# Antibody substitutions against an Apea-like HEPN domain

The surface this antibody Fv covers is a short loop and the helices around it, with one further patch near the C-terminus of the target, an Apea-like HEPN domain-containing protein from Rhodoferax sp.

Target sequence: MFDVSTLALSKISAALAPTIDEMFSHFQAKSESEKDRLQLILSRLSQAKRRFQIEDQMLDVGIALEMILLDDNEKDQLSLQFRLRGSWLIGQSSQDRLENWNLLQEIYNARSSVAHTGMLYKNNPLKIQKIREALPKYLNLAESILRKIIVSGTPVWRDLVLGAPADAILLIEGSGQGQPD

Starting Fv: VH: DVQLQESGPSLVKPSQTLSLTCSVTGDSIKYYNSSWIRKFPGNRLEYMGYVSLHGSTNYNPSLKSRISITRDTSKNQYYLDLNSVTTEDTATYYCANNGFEYWGQGTLVTVSA VL: DIVLTQSPATLSVTPGNSVSLSCRASQSVGRLLHWYQQKSHESPRLLIKAASIRASGIPSRFSGSGSGTDFTLSINSVETEDFGMYFCQQSFSDNLTFGGGTKLEIK

Structure prediction before any mutation:
């Protein structure tokens, strides 16, 4: 069975769907190393769509989003950075950023639960059912975030979430404080 | 490139419902918020609302009793319904994506008896 | 609602000179303030997002600064194609609002 990520890369063309044309153009313009990274991310999301076990699906979605949102050497507060970066990346209003923040928290928590124990929420059926019902939203959110990165590139995350002005760059360099504005 | 195109009537009578369609090409609206903005005579811009990539809606409170924004992801289209229009709803109507990075060309709608 | 007040309403400038356009918010919007240009008979065009980040394809003569309530769009060495309307817009709250605009015109 062919991997959907491999098919998407080899078949991103006008013949598949009109909505793919912009993605194909931006993808083709990436460096080879960035194409390799995007291929791995696409492979993870494609696998998540094809798996039968919710545990594996949540691991794949979580890992794909970590590869996008936690792509740098920042090691502190990973859950917070994951949610903050994702919600600012695509959030249009306060309502939209909060909705995305909550979905990203659900993804991170579910992925963490499976990674720690091999089980999703200790096999609690009510929690698992909520995750199953939300899975289409998780997949769609992950793909929306990936599409944004393909079109716009990976931002400098500090600049995105803090909006550092030119003056702040000079202040940060001279102060050594390391605190965000 | 993503392109947005407004379509619908250019003239609507008072008390009727104004209905517009935004047709999107170049990417799927499934992955974006889908917004409507209007420009009044005199160059005042007003955010009207959006339907999110999740299907939830956000409306300008001044319009909340009269506005409905919906979408059909299979047609890659989204829609504005504005009920009970008056002459003060005469404006150029734009569709736009969630960052307002892409705008349609706009369609002038006149509300007149 | 967050009211955005742009000043001046009209700004006359000789091409080659530099200008600054002001946008003041009625309450803090953090850095979630965006700038648009609209020329006659065109749709608005995003210039600056999040106070200071140029949108794709925007020339470096455009820059933005500010945070909280006071924001500035600067245009160094204004060119003839820069004349038109400039709007600020905030995305901090649930209701997205626009400023009243500044018209940039030839002196």
């Amino acid at each position: 069975m062919f991997d959907v990520s491999t098919l998407a890369l080899s078949k991103i063309s006008a013949a598949l769907a009109p909505t793919i044309d912009e993605m194909f153009s931006h993808f083709q313009a990436k460096s080879e190393s960035e194409k390799d990274r995007l291929q791995l991310i696409l492979s993870r999301l494609s696998q998540a769509k094809r798996r039968f076990q919710i545990e594996d699906q949540m691991l794949d979605v979580g890992i794909a989003l970590e590869m996008i949102l936690l792509d740098d050497n920042e090691k502190d507060q990973l859950s917070l950075q994951f949610r903050l970066r994702g919600s600012w990346l695509i959030g249009q209003s306060s309502q939209d950023r909060l909705e995305n923040w909550n979905l990203l928290q659900e993804i991170y928590n579910a992925r963490s639960s499976v990674a720690h124990t091999g089980m999703l929420y200790k096999n609690n059926p009510l929690k698992i059912q909520k995750i199953r019902e939300a899975l289409p939203k998780y997949l769609n959110l992950a793909e929306s975030i990936l599409r944004k990165i393909i079109v716009s590139g990976t931002p400098v995350w500090r600049d995105l979430v803090l909006g550092a002005p030119a003056d702040a760059i000079l202040l940060i360099e001279g102060s050594g404080q390391g605190q965000p504005d | 490139d993503v392109q947005l195109q407004e379509s619908g009537p250019s003239l609507v009578k008072p008390s009727q419902t104004l209905s517009l369609t935004c047709s999107v090409t170049g990417d799927s609206i499934k992955y974006y918020n889908s917004s409507w903005i209007r420009k009044f005579p005199g160059n005042r811009l007003e955010y009207m609302g959006y339907v999110s990539l999740h299907g939830s809606t956000n409306y300008n409170p001044s319009l909340k009793s009269r506005i409905s924004i919906t979408r059909d992801t299979s047609k890659n289209q989204y829609y504005l319904d504005l009920n009970s229009v008056t002459t003060e709803d005469t404006a150029t109507y734009y569709c736009a994506n969630n960052g307002f990075e892409y705008w349609g060309q706009g369609t002038l709608v006149t509300v007149s008896a | 609602d967050i009211v955005l007040t742009q000043s001046p309403a009209t700004l006359s400038v000789t091409p080659g000179n530099s200008v600054s356009l002001s946008c003041r918010a009625s309450q803090s919007v953090g850095r979630l303030l965006h700038w648009y240009q609209q020329k006659s008979h065109e749709s608005p065009r995003l210039l600056i997002k999040a106070a200071s980040i140029r949108a794709s394809g925007i020339p470096s003569r455009f820059s933005g600064s500010g945070s909280g309530t006071d924001f500035t769009l600067s245009i160094n060495s204004v060119e003839t194609e820069d004349f038109g309307m400039y709007f600020c817009q905030q995305s901090f709250s649930d209701n997205l609002t626009f400023g009243g605009g500044t018209k940039l015109e030839i002196k």

The loop presents Gln92 and Ser93 and leads into a helix bearing Gln95, Asp96, Glu99 and Asn100. Another helix presents Asn140 through Lys148. The heavy chain spans these features, while the light chain meets the loop, Trp88 and the stretch around Gly163.

Antibody residues carry H: or L: and are numbered sequentially along each chain; unprefixed residues belong to the target. Each candidate is compared with the parent, the best design so far. Nothing here is measured: the structures are computed, and binding changes reflect how a model rates each predicted interface.

## H:H54E

With H:H54E in CDR-H2, predicted binding is far weaker. The parent's histidine lies against Glu99, Leu103 and Leu141 and hydrogen-bonds to Asn100, whereas the candidate cannot be placed reliably on the target. A negative charge probably fits poorly between an acid and nonpolar side chains.

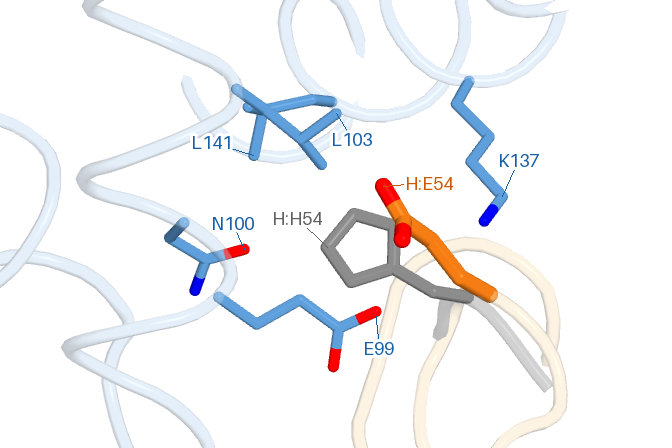
H:H54E is laid onto the parent's pose near Glu99, Asn100, Leu103 and Leu141, with the old side chain gray, the new one orange and target residues blue. Here and below, any dashes link polar atoms that lie close in one sampled model; the text follows the consensus of the predictions, so the two can differ.

## H:S35D

H:S35D, in CDR-H1, scores below the parent. Aspartate keeps serine's hydrogen bond to Gln92, but H:Tyr50 loses its packing on that residue, and the hydrogen bonds from H:Tyr31 to Glu143 and H:Asn58 to Gln95 disappear. Accommodating a charge here may disturb the wider interface.

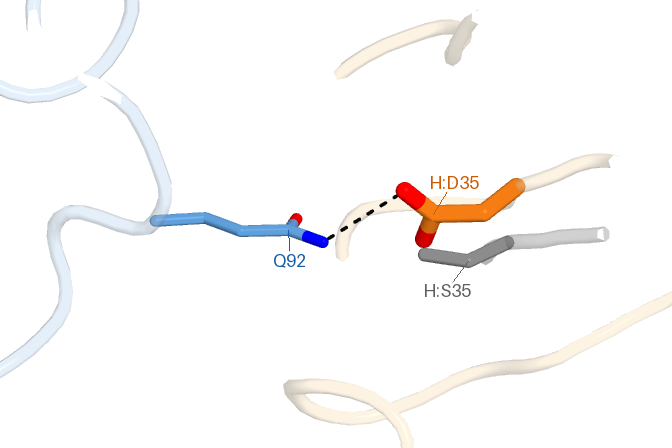
H:S35D is shown with Gln92.

## H:G99F

The CDR-H3 substitution H:G99F is computed to be favorable and is carried forward. Glycine has no lasting contact, while phenylalanine rests against Ile90, Gly91 and Gln92. L:Asp94 also gains hydrogen bonds to Ser94, though H:Ser35 and H:Asn98 let go of Gln92. The broad ring likely fills space along the loop that glycine leaves empty.

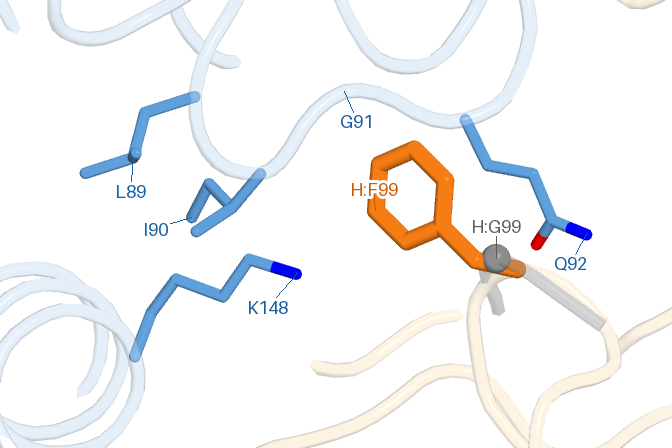
H:G99F is shown beside Ile90, Gly91 and Gln92.

## L:I53T

L:I53T leaves predicted binding essentially unchanged, and the parent stays. Neither isoleucine nor threonine touches the target consistently from this CDR-L2 position, so the added polarity has little to act on.

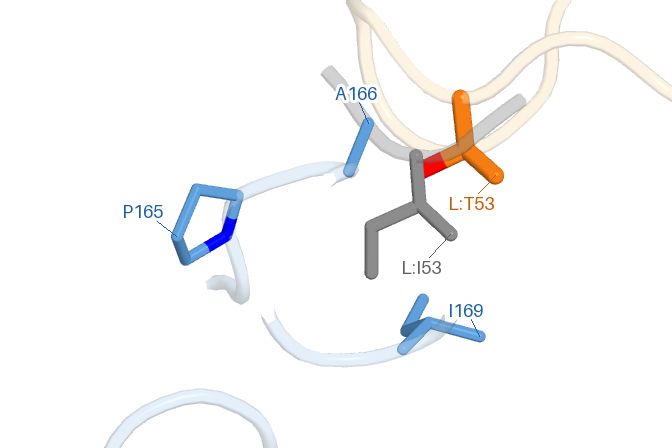
L:I53T is shown with Pro165, Ala166 and Ile169.

## L:R31H

With L:R31H in CDR-L1, the modelled interaction gets stronger, making this candidate the parent. Arginine only leans on Gly163. Histidine fits against Val161, Leu162 and Gly163 and hydrogen-bonds to the backbone of Leu160 and Leu162. A compact polar ring may match this exposed main chain better than a long, flexible side chain. Elsewhere, H:Asp27 no longer sits close to the like charge of Glu22.

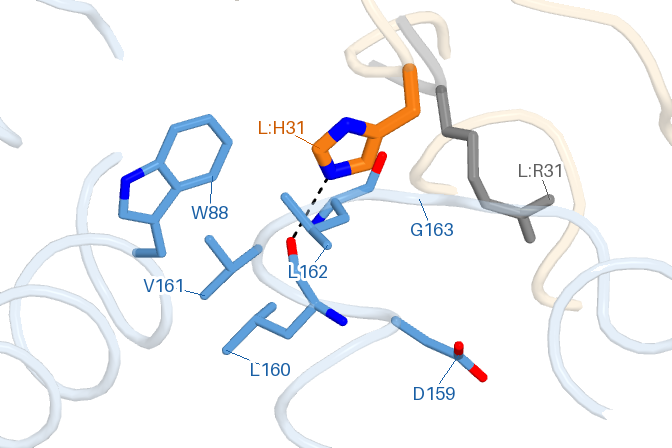
L:R31H is shown along the stretch from Asp159 to Gly163.

## H:Y31D

H:Y31D, in CDR-H1, scores far below the parent. Tyrosine lies across Asn140, Glu143, Ser144 and Arg147, hydrogen-bonding to Glu143 through its side chain and Ser144 through its backbone. With aspartate, the model finds no trustworthy arrangement of the complex. Losing the ring and bringing an acid near Glu143 could both contribute.

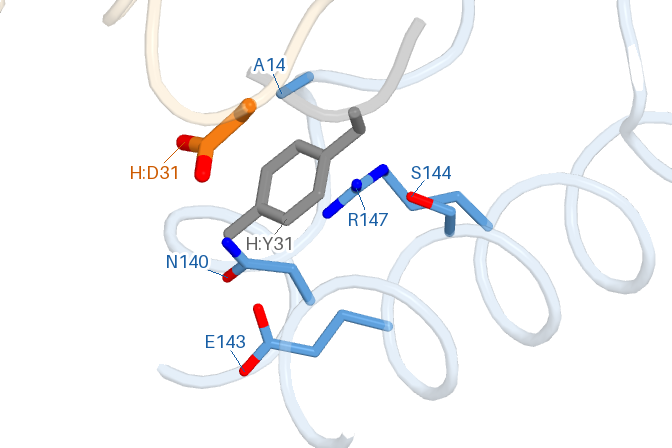
H:Y31D is shown with Asn140, Glu143, Ser144 and Arg147.

## L:D94S

For L:D94S in CDR-L3, predicted binding holds level, and the parent is retained. Aspartate engages both Ser94 and Gln95, while serine keeps only the hydrogen bond from its own backbone to Ser94. Other contacts shift too, and new hydrogen bonds from H:Tyr50 to Asp96 and the H:Phe99 backbone to Gln92 may offset the loss.

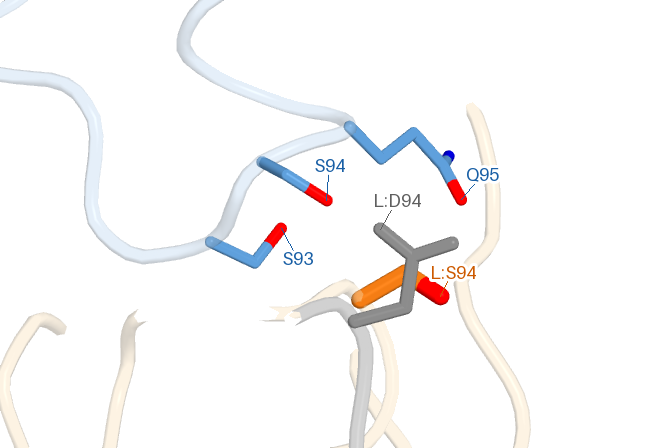
L:D94S is shown beside Ser93, Ser94 and Gln95.

## L:L96F

L:L96F, also in CDR-L3, scores above the parent and replaces it. Both side chains contact Gln92 and Ser93, so the ring may simply cover the same spot more fully. The backbones of H:Gly26 and H:Asp27 now bond to that of Pro18, and H:Tyr50 trades packing on Gln92 for a hydrogen bond to Asp96. H:His54 loses Leu103, and H:Asn58 loses its bond to Gln95. These scattered changes leave the source of the gain uncertain.

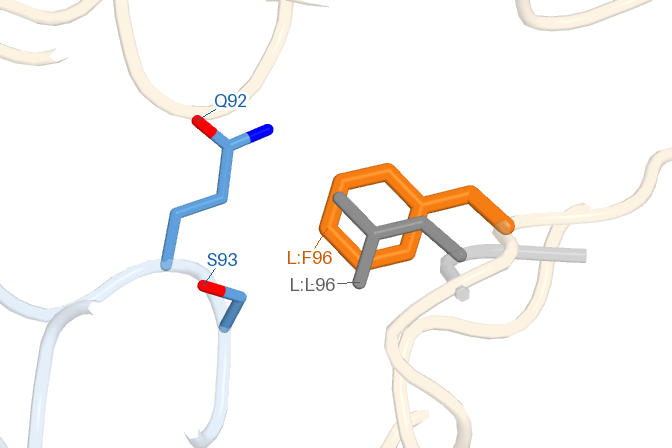
L:L96F is shown with Gln92 and Ser93.

## H:G26D

H:G26D makes little difference to the modelled interaction and is not kept. Aspartate only grazes Glu22, and both this CDR-H1 position and H:Asp27 lose their backbone bonds to Pro18. Those bonds appear to contribute little.

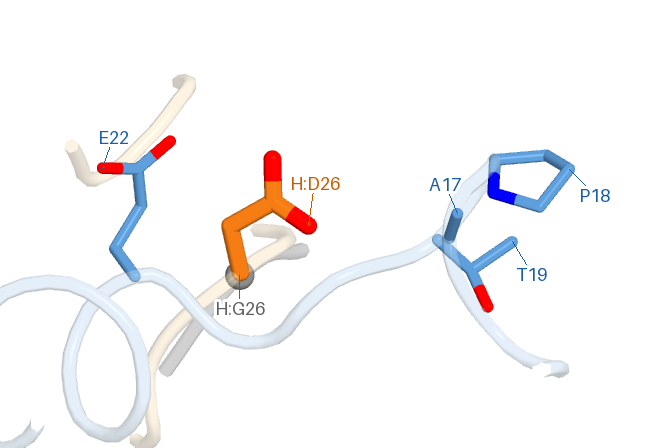
H:G26D is shown near Pro18, Thr19 and Glu22.

## H:D27G

Next door, H:D27G scores about even with the parent, which stays. Glycine gives up the salt bridge to Arg147 and the backbone bond to Pro18, while H:Tyr32 gains a hydrogen bond to Glu22. Either that bond compensates, or a salt bridge at the rim, where water competes, is worth little.

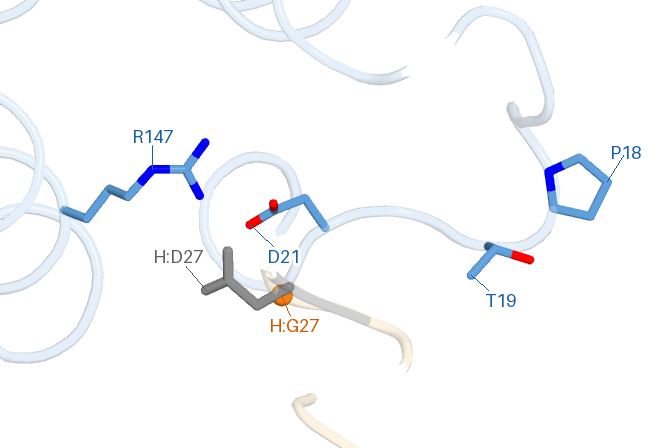
H:D27G is shown with Pro18, Asp21 and Arg147.

## H:F99I

Predicted binding is weaker with H:F99I. Isoleucine still touches Gln92 but loses Ile90, Gly91 and the backbone hydrogen bond that the parent makes to Gln92. The smaller, branched side chain seems unable to span the loop, and a new bond from L:His31 to the Gly163 backbone does not make up the difference.

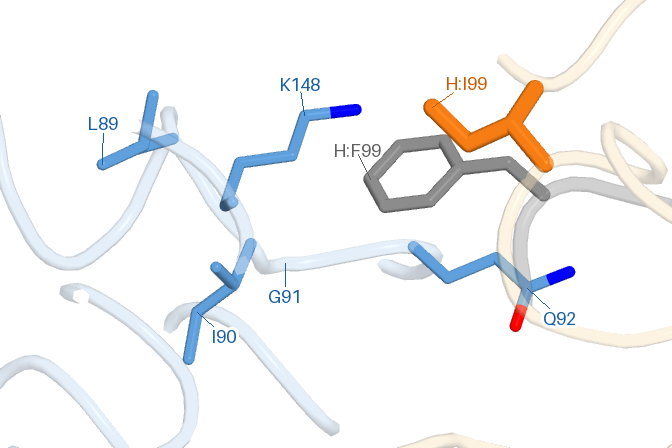
H:F99I is shown beside Ile90, Gly91 and Gln92.

## L:S52M

L:S52M is computed to be roughly neutral and is set aside. Methionine reaches from CDR-L2 to Pro165, where serine has no stable contact, while H:Asp27 loses its bond to Pro18. Extra nonpolar contact at this edge apparently offers little.

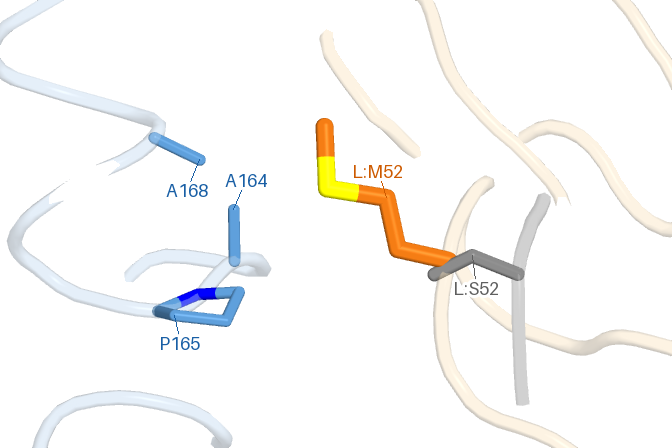
L:S52M is shown with Ala164, Pro165 and Ala168.

## H:F99L

The modelled interaction gets weaker with H:F99L. Like isoleucine, leucine retains only the packing against Gln92. H:Tyr50 and H:Asn98 pick up contacts there and L:His31 bonds to Gly163, while the Pro18 bonds vanish. Together, the two aliphatic substitutions suggest that this site needs the ring's reach and flat shape as well as its hydrophobicity.

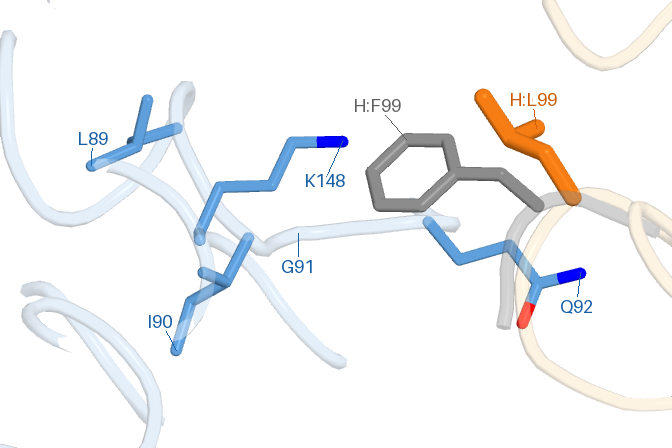
H:F99L is shown beside Ile90, Gly91 and Gln92.

## L:D94S alongside L:Phe96

Repeated on the parent that carries L:Phe96, L:D94S is computed to be unfavorable. Aspartate here nestles against Ser93 and Ser94 and hydrogen-bonds to the Ser94 side chain and the backbone of Ser94 and Gln95. Serine keeps only a bond to Ser94. The Pro18 bonds also go, although H:His54 regains Leu103 and H:Asn58 regains Gln95. An acid suits the free backbone NH groups at the start of a helix, and it may matter more in this parent, where it is more closely engaged.

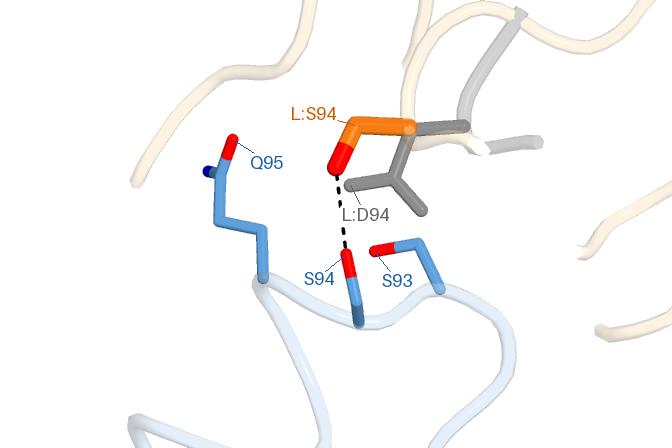
L:D94S is shown in the L:Phe96 background with Ser93, Ser94 and Gln95.

## H:S56K

H:S56K, in CDR-H2, brings no clear change in predicted binding, so serine stays. Its hydrogen bond to Glu99 becomes a salt bridge with lysine, while H:His54 loses contact with Leu141. The cost of ordering and partly desolvating a lysine may cancel the attraction.

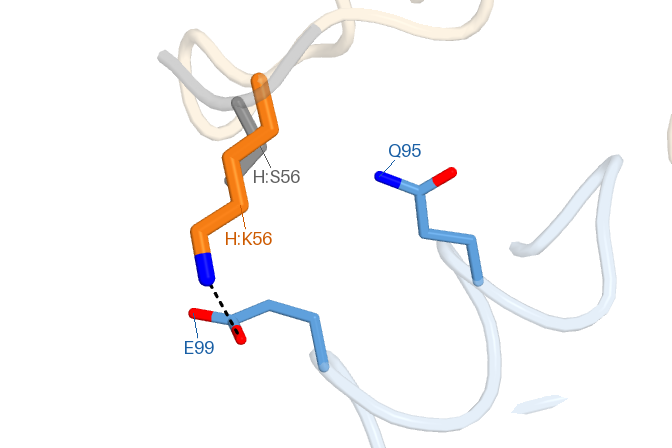
H:S56K is shown with Gln95 and Glu99.

## H:Y31F

With H:Y31F, the candidate scores much like the parent and is not adopted. Phenylalanine preserves the packing along the helix and the backbone bond to Ser144, while the bonds to Glu143 and, elsewhere, Pro18 are lost. Set beside H:Y31D, this suggests that the ring matters and the hydroxyl is dispensable.

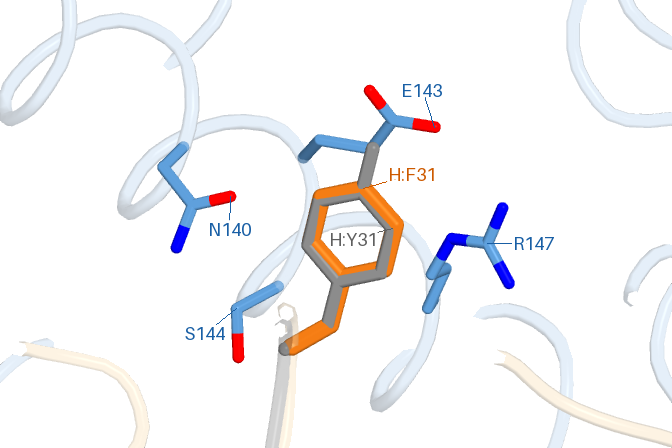
H:Y31F is shown with Asn140, Glu143, Ser144 and Arg147.

## H:N33L

H:N33L, in CDR-H1, is computed to be strongly unfavorable. Asparagine hydrogen-bonds to Gln92 and Asp96, whereas leucine merely rests against Gln92. The bond from H:Tyr50 to Asp96 also breaks, as do those to Pro18. Although similar in size, leucine probably leaves central polar groups covered but without partners.

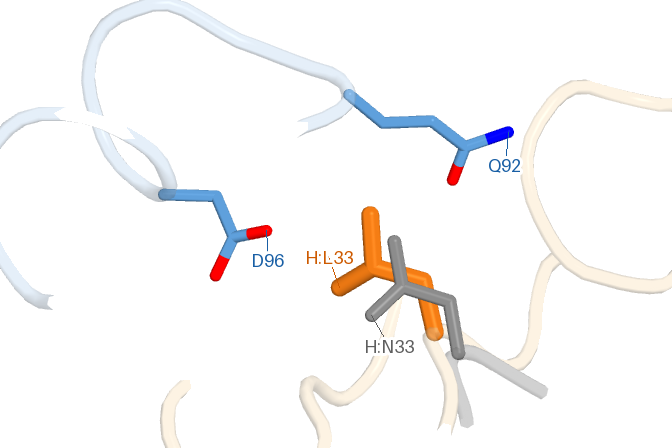
H:N33L is shown with Gln92 and Asp96.

## The resulting design

The best design combines H:G99F/L:R31H/L:L96F. It scores far above the starting Fv, and its interface is predicted with confidence.

Final Fv: VH: DVQLQESGPSLVKPSQTLSLTCSVTGDSIKYYNSSWIRKFPGNRLEYMGYVSLHGSTNYNPSLKSRISITRDTSKNQYYLDLNSVTTEDTATYYCANNFFEYWGQGTLVTVSA VL: DIVLTQSPATLSVTPGNSVSLSCRASQSVGHLLHWYQQKSHESPRLLIKAASIRASGIPSRFSGSGSGTDFTLSINSVETEDFGMYFCQQSFSDNFTFGGGTKLEIK

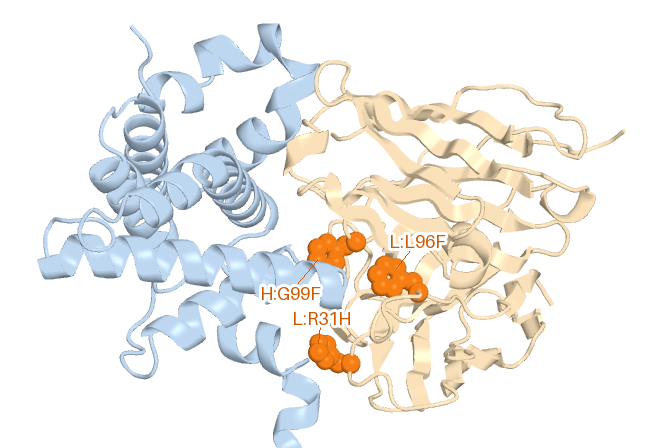
The final complex shows the target in pale blue, the binder in pale orange and the side chains that differ from the start as orange spheres.

## What the predictions favor

The predictions favor aromatic cover around the Gln92 loop, with H:Phe99 along Ile90 to Gln92 and L:Phe96 against Gln92 and Ser93. They also favor a ring at H:31, either tyrosine or phenylalanine, across the helix from Asn140 to Arg147.

The polar sites call for matched partners: H:Asn33 for Gln92 and Asp96, H:His54 for Asn100 and its surroundings, and L:Asp94 at the start of the Ser94 helix, particularly alongside L:Phe96. Histidine is preferred to arginine at L:31, although only its contact with Gly163 persists in the final model.

The substitutions to avoid are acids at H:31, H:35 and H:54, leucine at H:33, and leucine or isoleucine at H:99. Those tried at H:26, H:27, H:56, L:52 and L:53 leave predicted binding about level, so the predictions put shape and hydrogen bonding at the center ahead of extra contacts at the rim.